A phenylalanine near the end of the target's chain, set in a helix beside a tyrosine, offered a greasy ledge at a site otherwise rich in loops and acidic side chains. The target was an SMI1/KNR4 family protein from Cellulomonadaceae, possibly a single domain of it, and the binder was a 76-residue minibinder. Every structure and binding effect described here was inferred by computation, and none was measured.

The target sequence: MDPIRWDALIAHLASARHNLSQVAPEVYPLTIPHLAATPDQLTGAEARLGYPLDPLYRELLGYGNGWPQLVFTGDMLGTDDLGQGPRWDQGQELLDLYYENCDTSELPERDQLYPIYASQHDLNVMALRKDGPVTNGGHEVIWLYTEINGRWANTLQWWLACIEIVNNATAYFENPATPR

The starting binder: SKEEERKRLEELLEALKELREEDFKKFDKPHPKPSGDDDSDEEKERWEKLKKAVEKSAGKYEIDIVKKALEDLDKQ

Predicted complex (target, then binder):
């Protein structure tokens, strides 16, 4: 597989986020990713978790180590958030909420998911699988919001979907009569 | 101008309220009523807890931000 151009993909999402911030700056201000994770930060996070990070997510963190309000109100977790802290705790609580209260027959076992995005303000959580099929070196990402709201074969497909989601939000706030 | 900003914020507020209503519609699908064979008060209680969590969270944060911005604009 050709190397993933995470620098270009981050720039693309930042551009999409900029456009959204122009139409709804009060609620969706422009944000940027944190500086790239160092090797020590990556290995430290894995040591704290007790399992390795997904290879594609690990690679992405090497270009941007978390991103506040990546999509809507939720934050992409960085190495300091993995296994500890309010973003991790919120992501775990949201996953617990869904597994305790919803039909999970189409979901992996609860212990096979860890959050990589969580909102402090609503029920949005996105999680990586530790198990199951590997596509281009990465496992599936699952978005839960009231139900399964999205599934992507790996972190790259997830990132491309985030760009699309942000662009659709911009179109909605430019013309609310347009279906999203 | 101040009046143009007020109109923009009011339109944003209405757009956010519409999103909140769409979220409620997705969650508020009819839940199958228990049959005479189903004594699951626990399932009903879990469903009500999830419903309350959605009501407290869906779009409320964004709506409250815009309401505050409108209040601040009116005080200028």
């Amino acid at each position: 597989m050709d190397p993933i151009r995470w620098d270009a993909l981050i720039a693309h999402l930042a551009s999409a986020r900029h456009n959204l911030s122009q139409v709804a700056p009060e609620v969706y201000p422009l944000t940027i990713p944190h500086l790239a994770a160092t090797p020590d930060q990556l290995t430290g996070a894995e040591a704290r978790l007790g399992y390795p990070l997904d290879p594609l997510y690990r690679e992405l963190l090497g270009y941007g180590n978390g991103w506040p309000q990546l999509v809507f109100t939720g934050d992409m977790l960085g190495t300091d958030d993995l296994g500890q802290g309010p973003r991790w705790d919120q992501g775990q609580e949201l996953l617990d909420l869904y597994y305790e209260n919803c039909d999970t027959s189409e979901l992996p076992e609860r212990d096979q998911l860890y959050p990589i995005y969580a909102s402090q303000h609503d029920l949005n959580v996105m999680a990586l699988r530790k198990d199951g099929p590997v596509t281009n070196g990465g496992h599936e990402v699952i978005w839960l919001y009231t139900e399964i709201n999205g599934r992507w074969a790996n972190t790259l497909q997830w990132w491309l979907a985030c760009i699309e989601i942000v662009n659709n939000a911009t179109a909605y706030f430019e013309n609310p009569a347009t279906p999203r | 101008s101040k009046e143009e900003e007020r109109k923009r914020l009011e339109e944003l507020l209405e757009a956010l309220k519409e999103l909140r209503e769409e979220d409620f519609k997705k969650f508020d699908k009819p839940h199958p009523k228990p049959s005479g064979d189903d004594d699951s008060d626990e399932e009903k209680e879990r469903w009500e807890k999830l419903k309350k969590a959605v009501e407290k969270s869906a779009g409320k944060y964004e709506i409250d931000i815009v309401k505050k911005a409108l209040e601040d604009l009116d005080k200028q």

That phenylalanine was Phe173, and the binder's first helix laid Leu12, Ala15, Leu16 and Leu19 against it. The second helix ran past the target's Leu97, Asn101 and Leu123, while the third met the target loop carrying Glu26, Val27 and Tyr28. Each step changed the baseline, meaning the best design up to that point.

Step 1 made p.Arg8Met and p.Leu50Phe, and the variant was predicted to bind far worse. In the first helix, Arg8 had formed a salt bridge with the target's Glu26, which neutral methionine cannot do. In the second, Leu50 had rested on the target's Leu97 and Asn101, where a rigid ring might fit less easily. No reliable pose emerged to tell these possibilities apart.

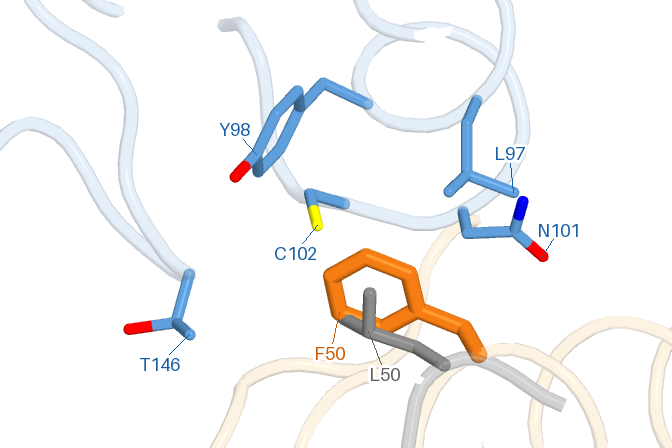
The p.Leu50Phe change near the target's Leu97, Tyr98 and Asn101, with the old side chain in gray, the new one in orange and target residues in blue. Each close-up shows one of several predicted models, with close polar atoms joined by dashes; a bond that most other predictions lack is treated as absent in the text.

With p.Arg8Gln, p.Ala15Leu, p.Val54Glu and p.Val66Pro in step 2, predicted binding was greatly reduced. Ala15 had sat against the target's Tyr172, Phe173 and Pro176, close enough for a backbone hydrogen bond to Tyr172, so leucine may have been too large. The variant also gave up the charge of Arg8, put an acid where Val54 had met the target's Leu123, and placed a proline in the third helix. It could not be positioned with confidence, leaving the cause open.

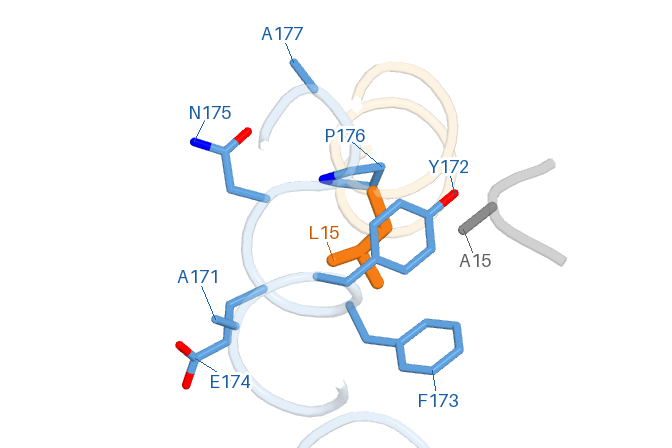
The p.Ala15Leu change, laid onto the earlier pose, beside the target's Tyr172, Phe173 and Pro176.

Step 3 combined p.Ala15Ser, p.Leu50His, p.Ala58Gln and p.Ile65Glu, and was predicted to bind much worse. All four made nonpolar positions more polar. Ile65 had lain against the target's Glu26 and Val27, so a glutamate there risked repulsion, while the loop residue Ala58 had only grazed the target's Tyr145. Lost hydrophobic contact was a plausible cause, but the modelled complex was too uncertain to confirm it.

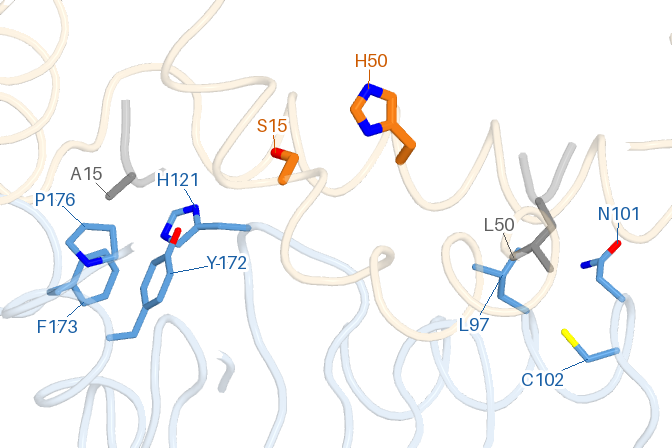
The p.Leu50His and p.Ala15Ser changes, laid onto the earlier pose, with the target's Leu97, Asn101, Tyr172 and Phe173.

In step 4, p.Arg46His and p.Glu62Pro sharply reduced predicted binding. Arg46, in the second helix, had donated a hydrogen bond to the backbone of the target's Glu100. Glu62, in the third, had touched the target's Val27, Tyr28 and Thr73 and hydrogen bonded to Tyr28. Proline cannot make that side-chain bond and may have disturbed the helix, though there was no dependable pose to inspect. The starting design was still the baseline.

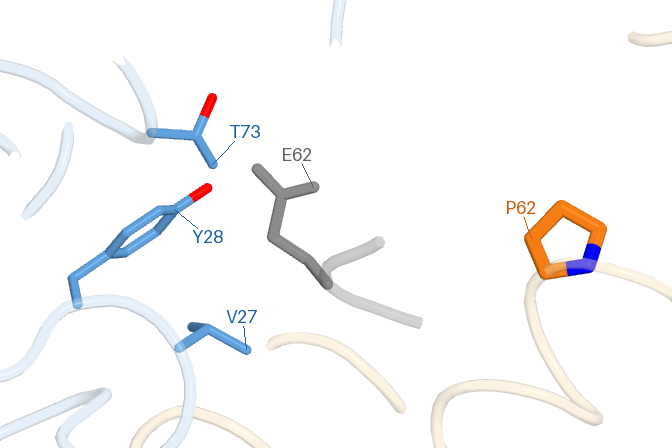
The p.Glu62Pro change, laid onto the earlier pose, next to the target's Val27, Tyr28 and Thr73.

Step 5 introduced p.Leu12Met and p.Arg46Lys, and the design was predicted to bind far better. Met12 touched the same target residues as leucine had, Ala24 and Phe173, and its flexible, unbranched chain may have settled between them more comfortably. Lys46 traded the hydrogen bond to the target's Glu100 for contact with Asn101. Elsewhere, the binder's Lys26 reached the target's Thr146, and Leu19 left Phe173. These modest shifts did not obviously explain so large a gain, and neither change could claim it alone. Both were carried into the new baseline.

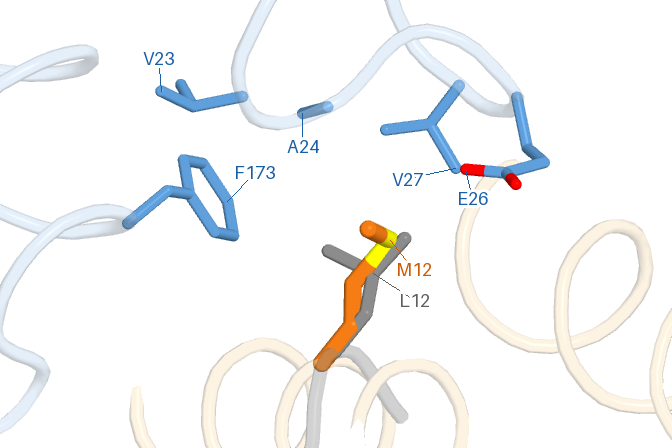
The p.Leu12Met change among the target's Val23, Ala24, Val27 and Phe173.

Step 6 brought p.Ala15Val, p.Leu19Ala, p.Ala53Thr and p.Ile65Val, and predicted binding was greatly reduced. Val15 still met the target's Tyr172, Phe173 and Pro176 but lost the backbone hydrogen bond. Ala19 gained a backbone bond to the target's Arg180 yet no longer reached Tyr172, and the binder's Glu18 lost its own bond to that tyrosine. Thr53 only brushed the target, and Val65 kept the partners of isoleucine. A looser hold on Tyr172 may have contributed, as may the departure of Lys26 and Lys46 from the target.

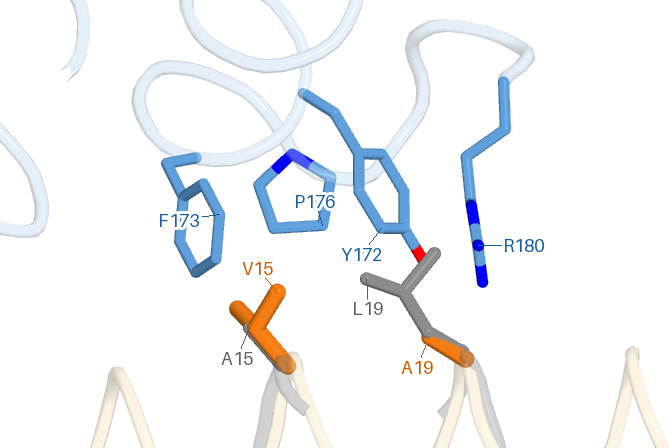
The p.Ala15Val and p.Leu19Ala changes beside the target's Tyr172, Phe173, Pro176 and Arg180.

The step 7 variant, carrying p.Glu5Arg, p.Met12Gln, p.Ser57Ala and p.Val66Met, was predicted to bind worse. Several of its contacts looked attractive. Arg5 turned a like-charge encounter with the target's Glu26 into a salt bridge, and Gln12 hydrogen bonded to the backbone of the target's Val23 and Phe173, though it left Ala24. Ala57 moved from the target's Asp122 to Leu123, and Met66 settled on Val27. However, the whole pose shifted, and the binder's Glu18, Lys26 and Lys46 lost their partners. The new polar bonds perhaps failed to repay that disruption.

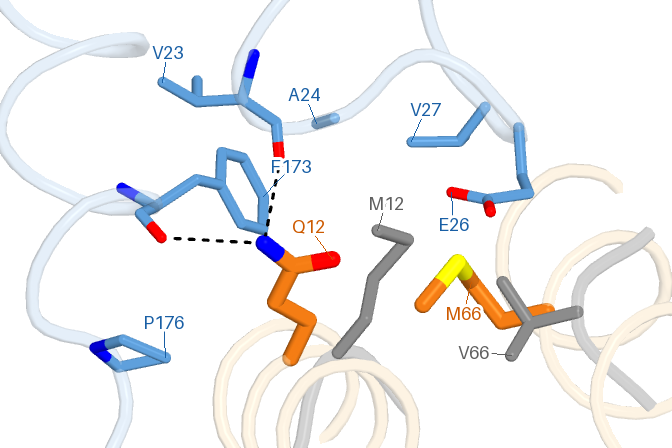
The p.Met12Gln and p.Val66Met changes near the target's Val23, Ala24, Val27 and Phe173.

Predicted binding after p.Arg8Glu, p.Asp23Trp, p.Tyr61Phe and p.Glu62Asp, in step 8, was greatly reduced. Position 8 now offered an acid to the target's acidic Glu26, and a bulky ring replaced the Asp23 that had hydrogen bonded to the target's Tyr145. The other changes removed the hydroxyl from Tyr61, which had lain on the target's Thr73 and His121, and shortened the side chain that had reached Tyr28. With no trustworthy pose, the loss could not be assigned to any one of them.

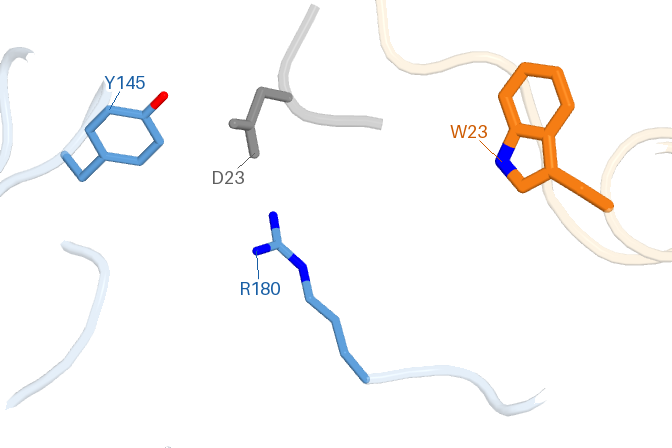
The p.Asp23Trp change, laid onto the earlier pose, by the target's Tyr145 and Arg180.

Step 9 made p.Phe24Leu, p.Ser35Asp, p.Val54Leu and p.Asp74Glu, and predicted binding was improved. Only position 54, in the second helix, touched the target consistently. In the baseline its valine had met just the target's Thr146, whereas the longer leucine spanned Leu123, Tyr145 and Thr146. Neighboring Ala53 also came to rest on Leu123, while the binder's Lys26 left Thr146. Fuller coverage of this patch was the likeliest explanation, although the other changes could have acted through the binder's fold. All four joined the baseline.

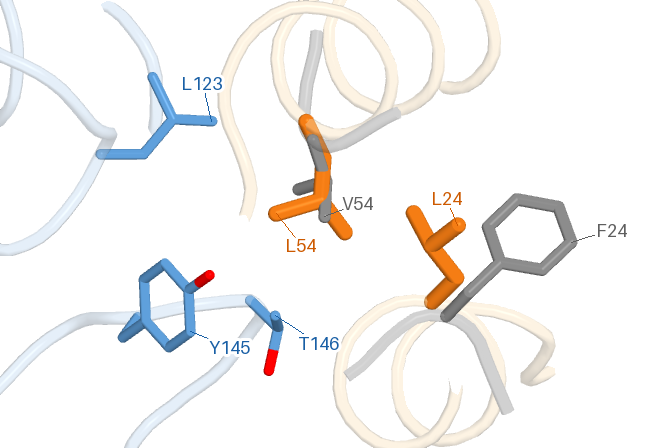
The p.Val54Leu and p.Phe24Leu changes, shown with the target's Leu123, Tyr145 and Thr146.

With p.Leu9Met, p.Met12His, p.Pro32Lys and p.Leu50Val, the step 10 design was predicted to bind far worse. Leu9 had leaned on the target's Glu26, and Pro32 sat in a loop with no lasting target contact. Histidine put a polar ring in the spot between the target's Ala24 and Phe173, and valine shortened a side chain that by then reached the target's Leu97, Tyr98 and Asn101. Either could have spoiled the fit, but the pose was too uncertain to say.

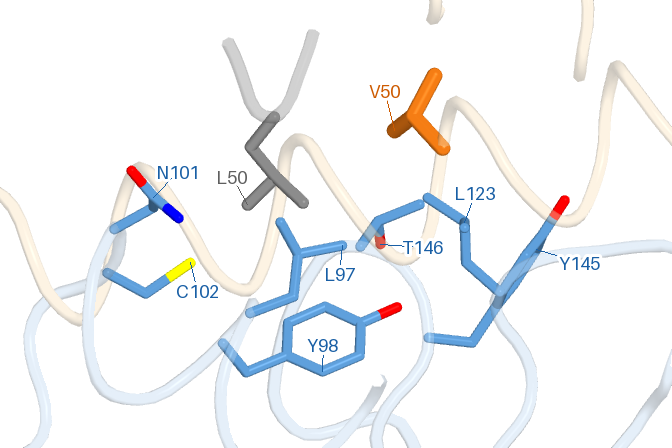
The p.Leu50Val change, laid onto the earlier pose, facing the target's Leu97, Tyr98 and Asn101.

Step 11 tested p.Pro30Val alone, and the design was predicted to bind better. The proline, at the end of the first helix, had made no stable contact with the target. Valine lay against the target's Glu147, and the binder's adjacent His31 gained a hydrogen bond to the backbone of Thr146. Removing the proline ring probably let this stretch relax toward the target loop. The gain belonged to this one change, which entered the baseline.

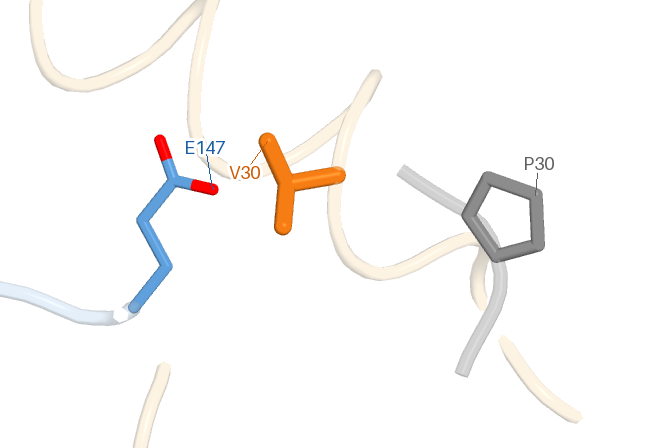
The p.Pro30Val change beside the target's Glu147, with the old binder laid onto the new pose.

In step 12, p.Leu50Trp and p.Ile65Asn reduced predicted binding. Tryptophan kept the target's Leu97 and Tyr98 and added Asn101, Cys102 and Thr146. Meanwhile, polar Asn65 only skimmed the target's Glu26 and Val27, where isoleucine had sat firmly. Ala15 also lost the target's Phe173, and Lys46 lost Asn101. The large ring may have nudged the binder out of place, or the weaker contact at position 65 may have outweighed it.

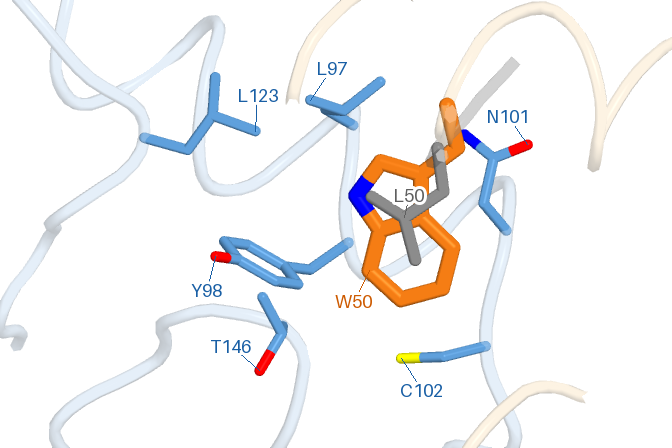
The p.Leu50Trp change among the target's Leu97, Tyr98, Asn101, Cys102 and Thr146.

Step 13 joined p.Glu22Lys, p.Lys25Pro, p.Lys33Glu and p.Ala69Val in a variant predicted to bind much worse. Glu22 had formed a salt bridge with the target's Arg180, and lysine found no partner there. Positions 25 and 33 stayed clear of the target, but a proline inside the first helix could have bent it. Val69 gained firmer contact with the target's Glu26, while Leu50 lost Tyr98. The charge reversal and the proline were both reasonable suspects.

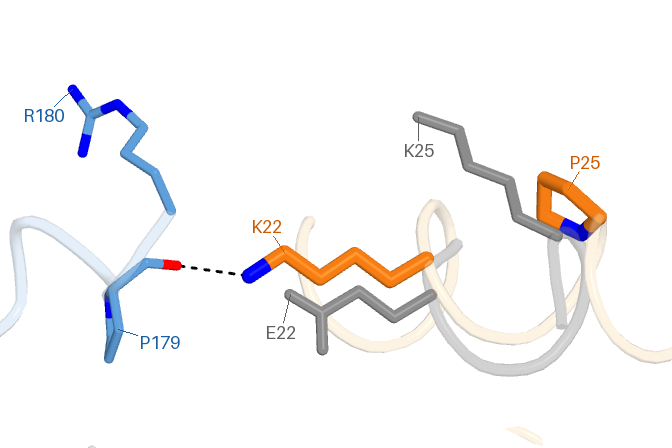
The p.Glu22Lys and p.Lys25Pro changes near the target's Pro179 and Arg180.

After p.Leu19Ile in step 14, predicted binding was essentially unchanged. Isoleucine rested on the target's Tyr172 and Arg180 just as leucine had, suggesting that the exact branching mattered little here. The baseline kept its leucine.

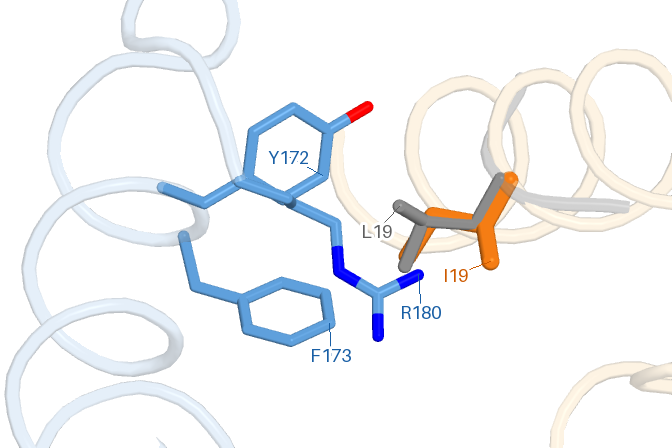
The p.Leu19Ile change beside the target's Tyr172, Phe173 and Arg180.

Step 15 paired p.Leu19Lys with p.Leu54Gln, and predicted binding stayed about level. Lys19 left the target's Arg180 and only grazed Tyr172. Gln54 preserved the contacts with the target's Leu123, Tyr145 and Thr146 and added a hydrogen bond to Tyr145. Both positions may have been tolerant, or a gain at one may have hidden a loss at the other. Neither change was kept.

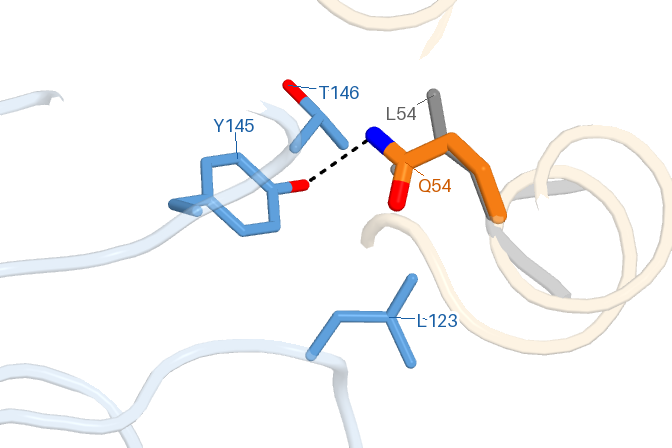
The p.Leu54Gln change against the target's Leu123, Tyr145 and Thr146.

With p.Leu16Asp, p.Asp23Arg, p.Leu54Lys and p.Ala58Ile in step 16, predicted binding was greatly reduced. Charges replaced the leucines that had covered the target's Phe173 and Leu123, and burying a charge is usually costly. Position 23 lost the aspartate that had bonded to the target's Tyr145, and position 58 grew bulkier beside the same ring. No convincing pose was found, so these explanations remained tentative.

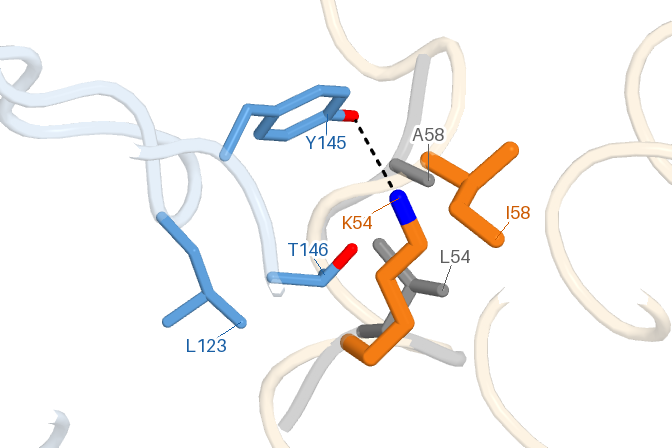
The p.Leu54Lys and p.Ala58Ile changes, laid onto the earlier pose, with the target's Leu123, Tyr145 and Thr146.

The best design overall came from step 11 and carried p.Leu12Met, p.Phe24Leu, p.Pro30Val, p.Ser35Asp, p.Arg46Lys, p.Val54Leu and p.Asp74Glu. It was predicted to bind far better than the starting design, with a confidently modelled interface.

Its sequence: SKEEERKRLEEMLEALKELREEDLKKFDKVHPKPDGDDDSDEEKEKWEKLKKALEKSAGKYEIDIVKKALEDLEKQ

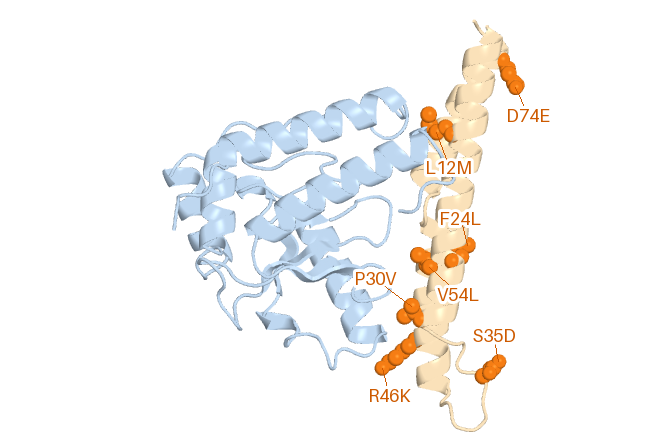
The whole final complex, with the target in pale blue, the binder in pale orange and the side chains that differ from the start as orange spheres.

The predictions favored a nonpolar face against the target's Tyr172 and Phe173, built from the binder's Met12, a small Ala15 and Leu16, with leucine or isoleucine at position 19. In the second helix they favored Lys46 by the target's Asn101, Leu50 on Leu97 and Tyr98, and a neutral side chain at 54 long enough to span Leu123, Tyr145 and Thr146. Valine in place of proline at position 30, beside the target's Glu147, was the only improvement traced to a single change. The best design also retained the binder's Tyr61 on the target's His121 and Ile65 on Val27, along with the polar pairings of the binder's Arg8, Glu22, Asp23 and Glu62 with the target's Glu26, Arg180, Tyr145 and Tyr28, respectively.

The warnings were less certain, because they came from grouped changes. Predicted binding fell in every variant that replaced Ala15, Leu50 or Ile65, disturbed those polar pairings, put a polar residue at 12, placed a charge at 16 or 54, or added a proline to a helix. On this target, the predictions favored a close fit with matched charges over extra bulk.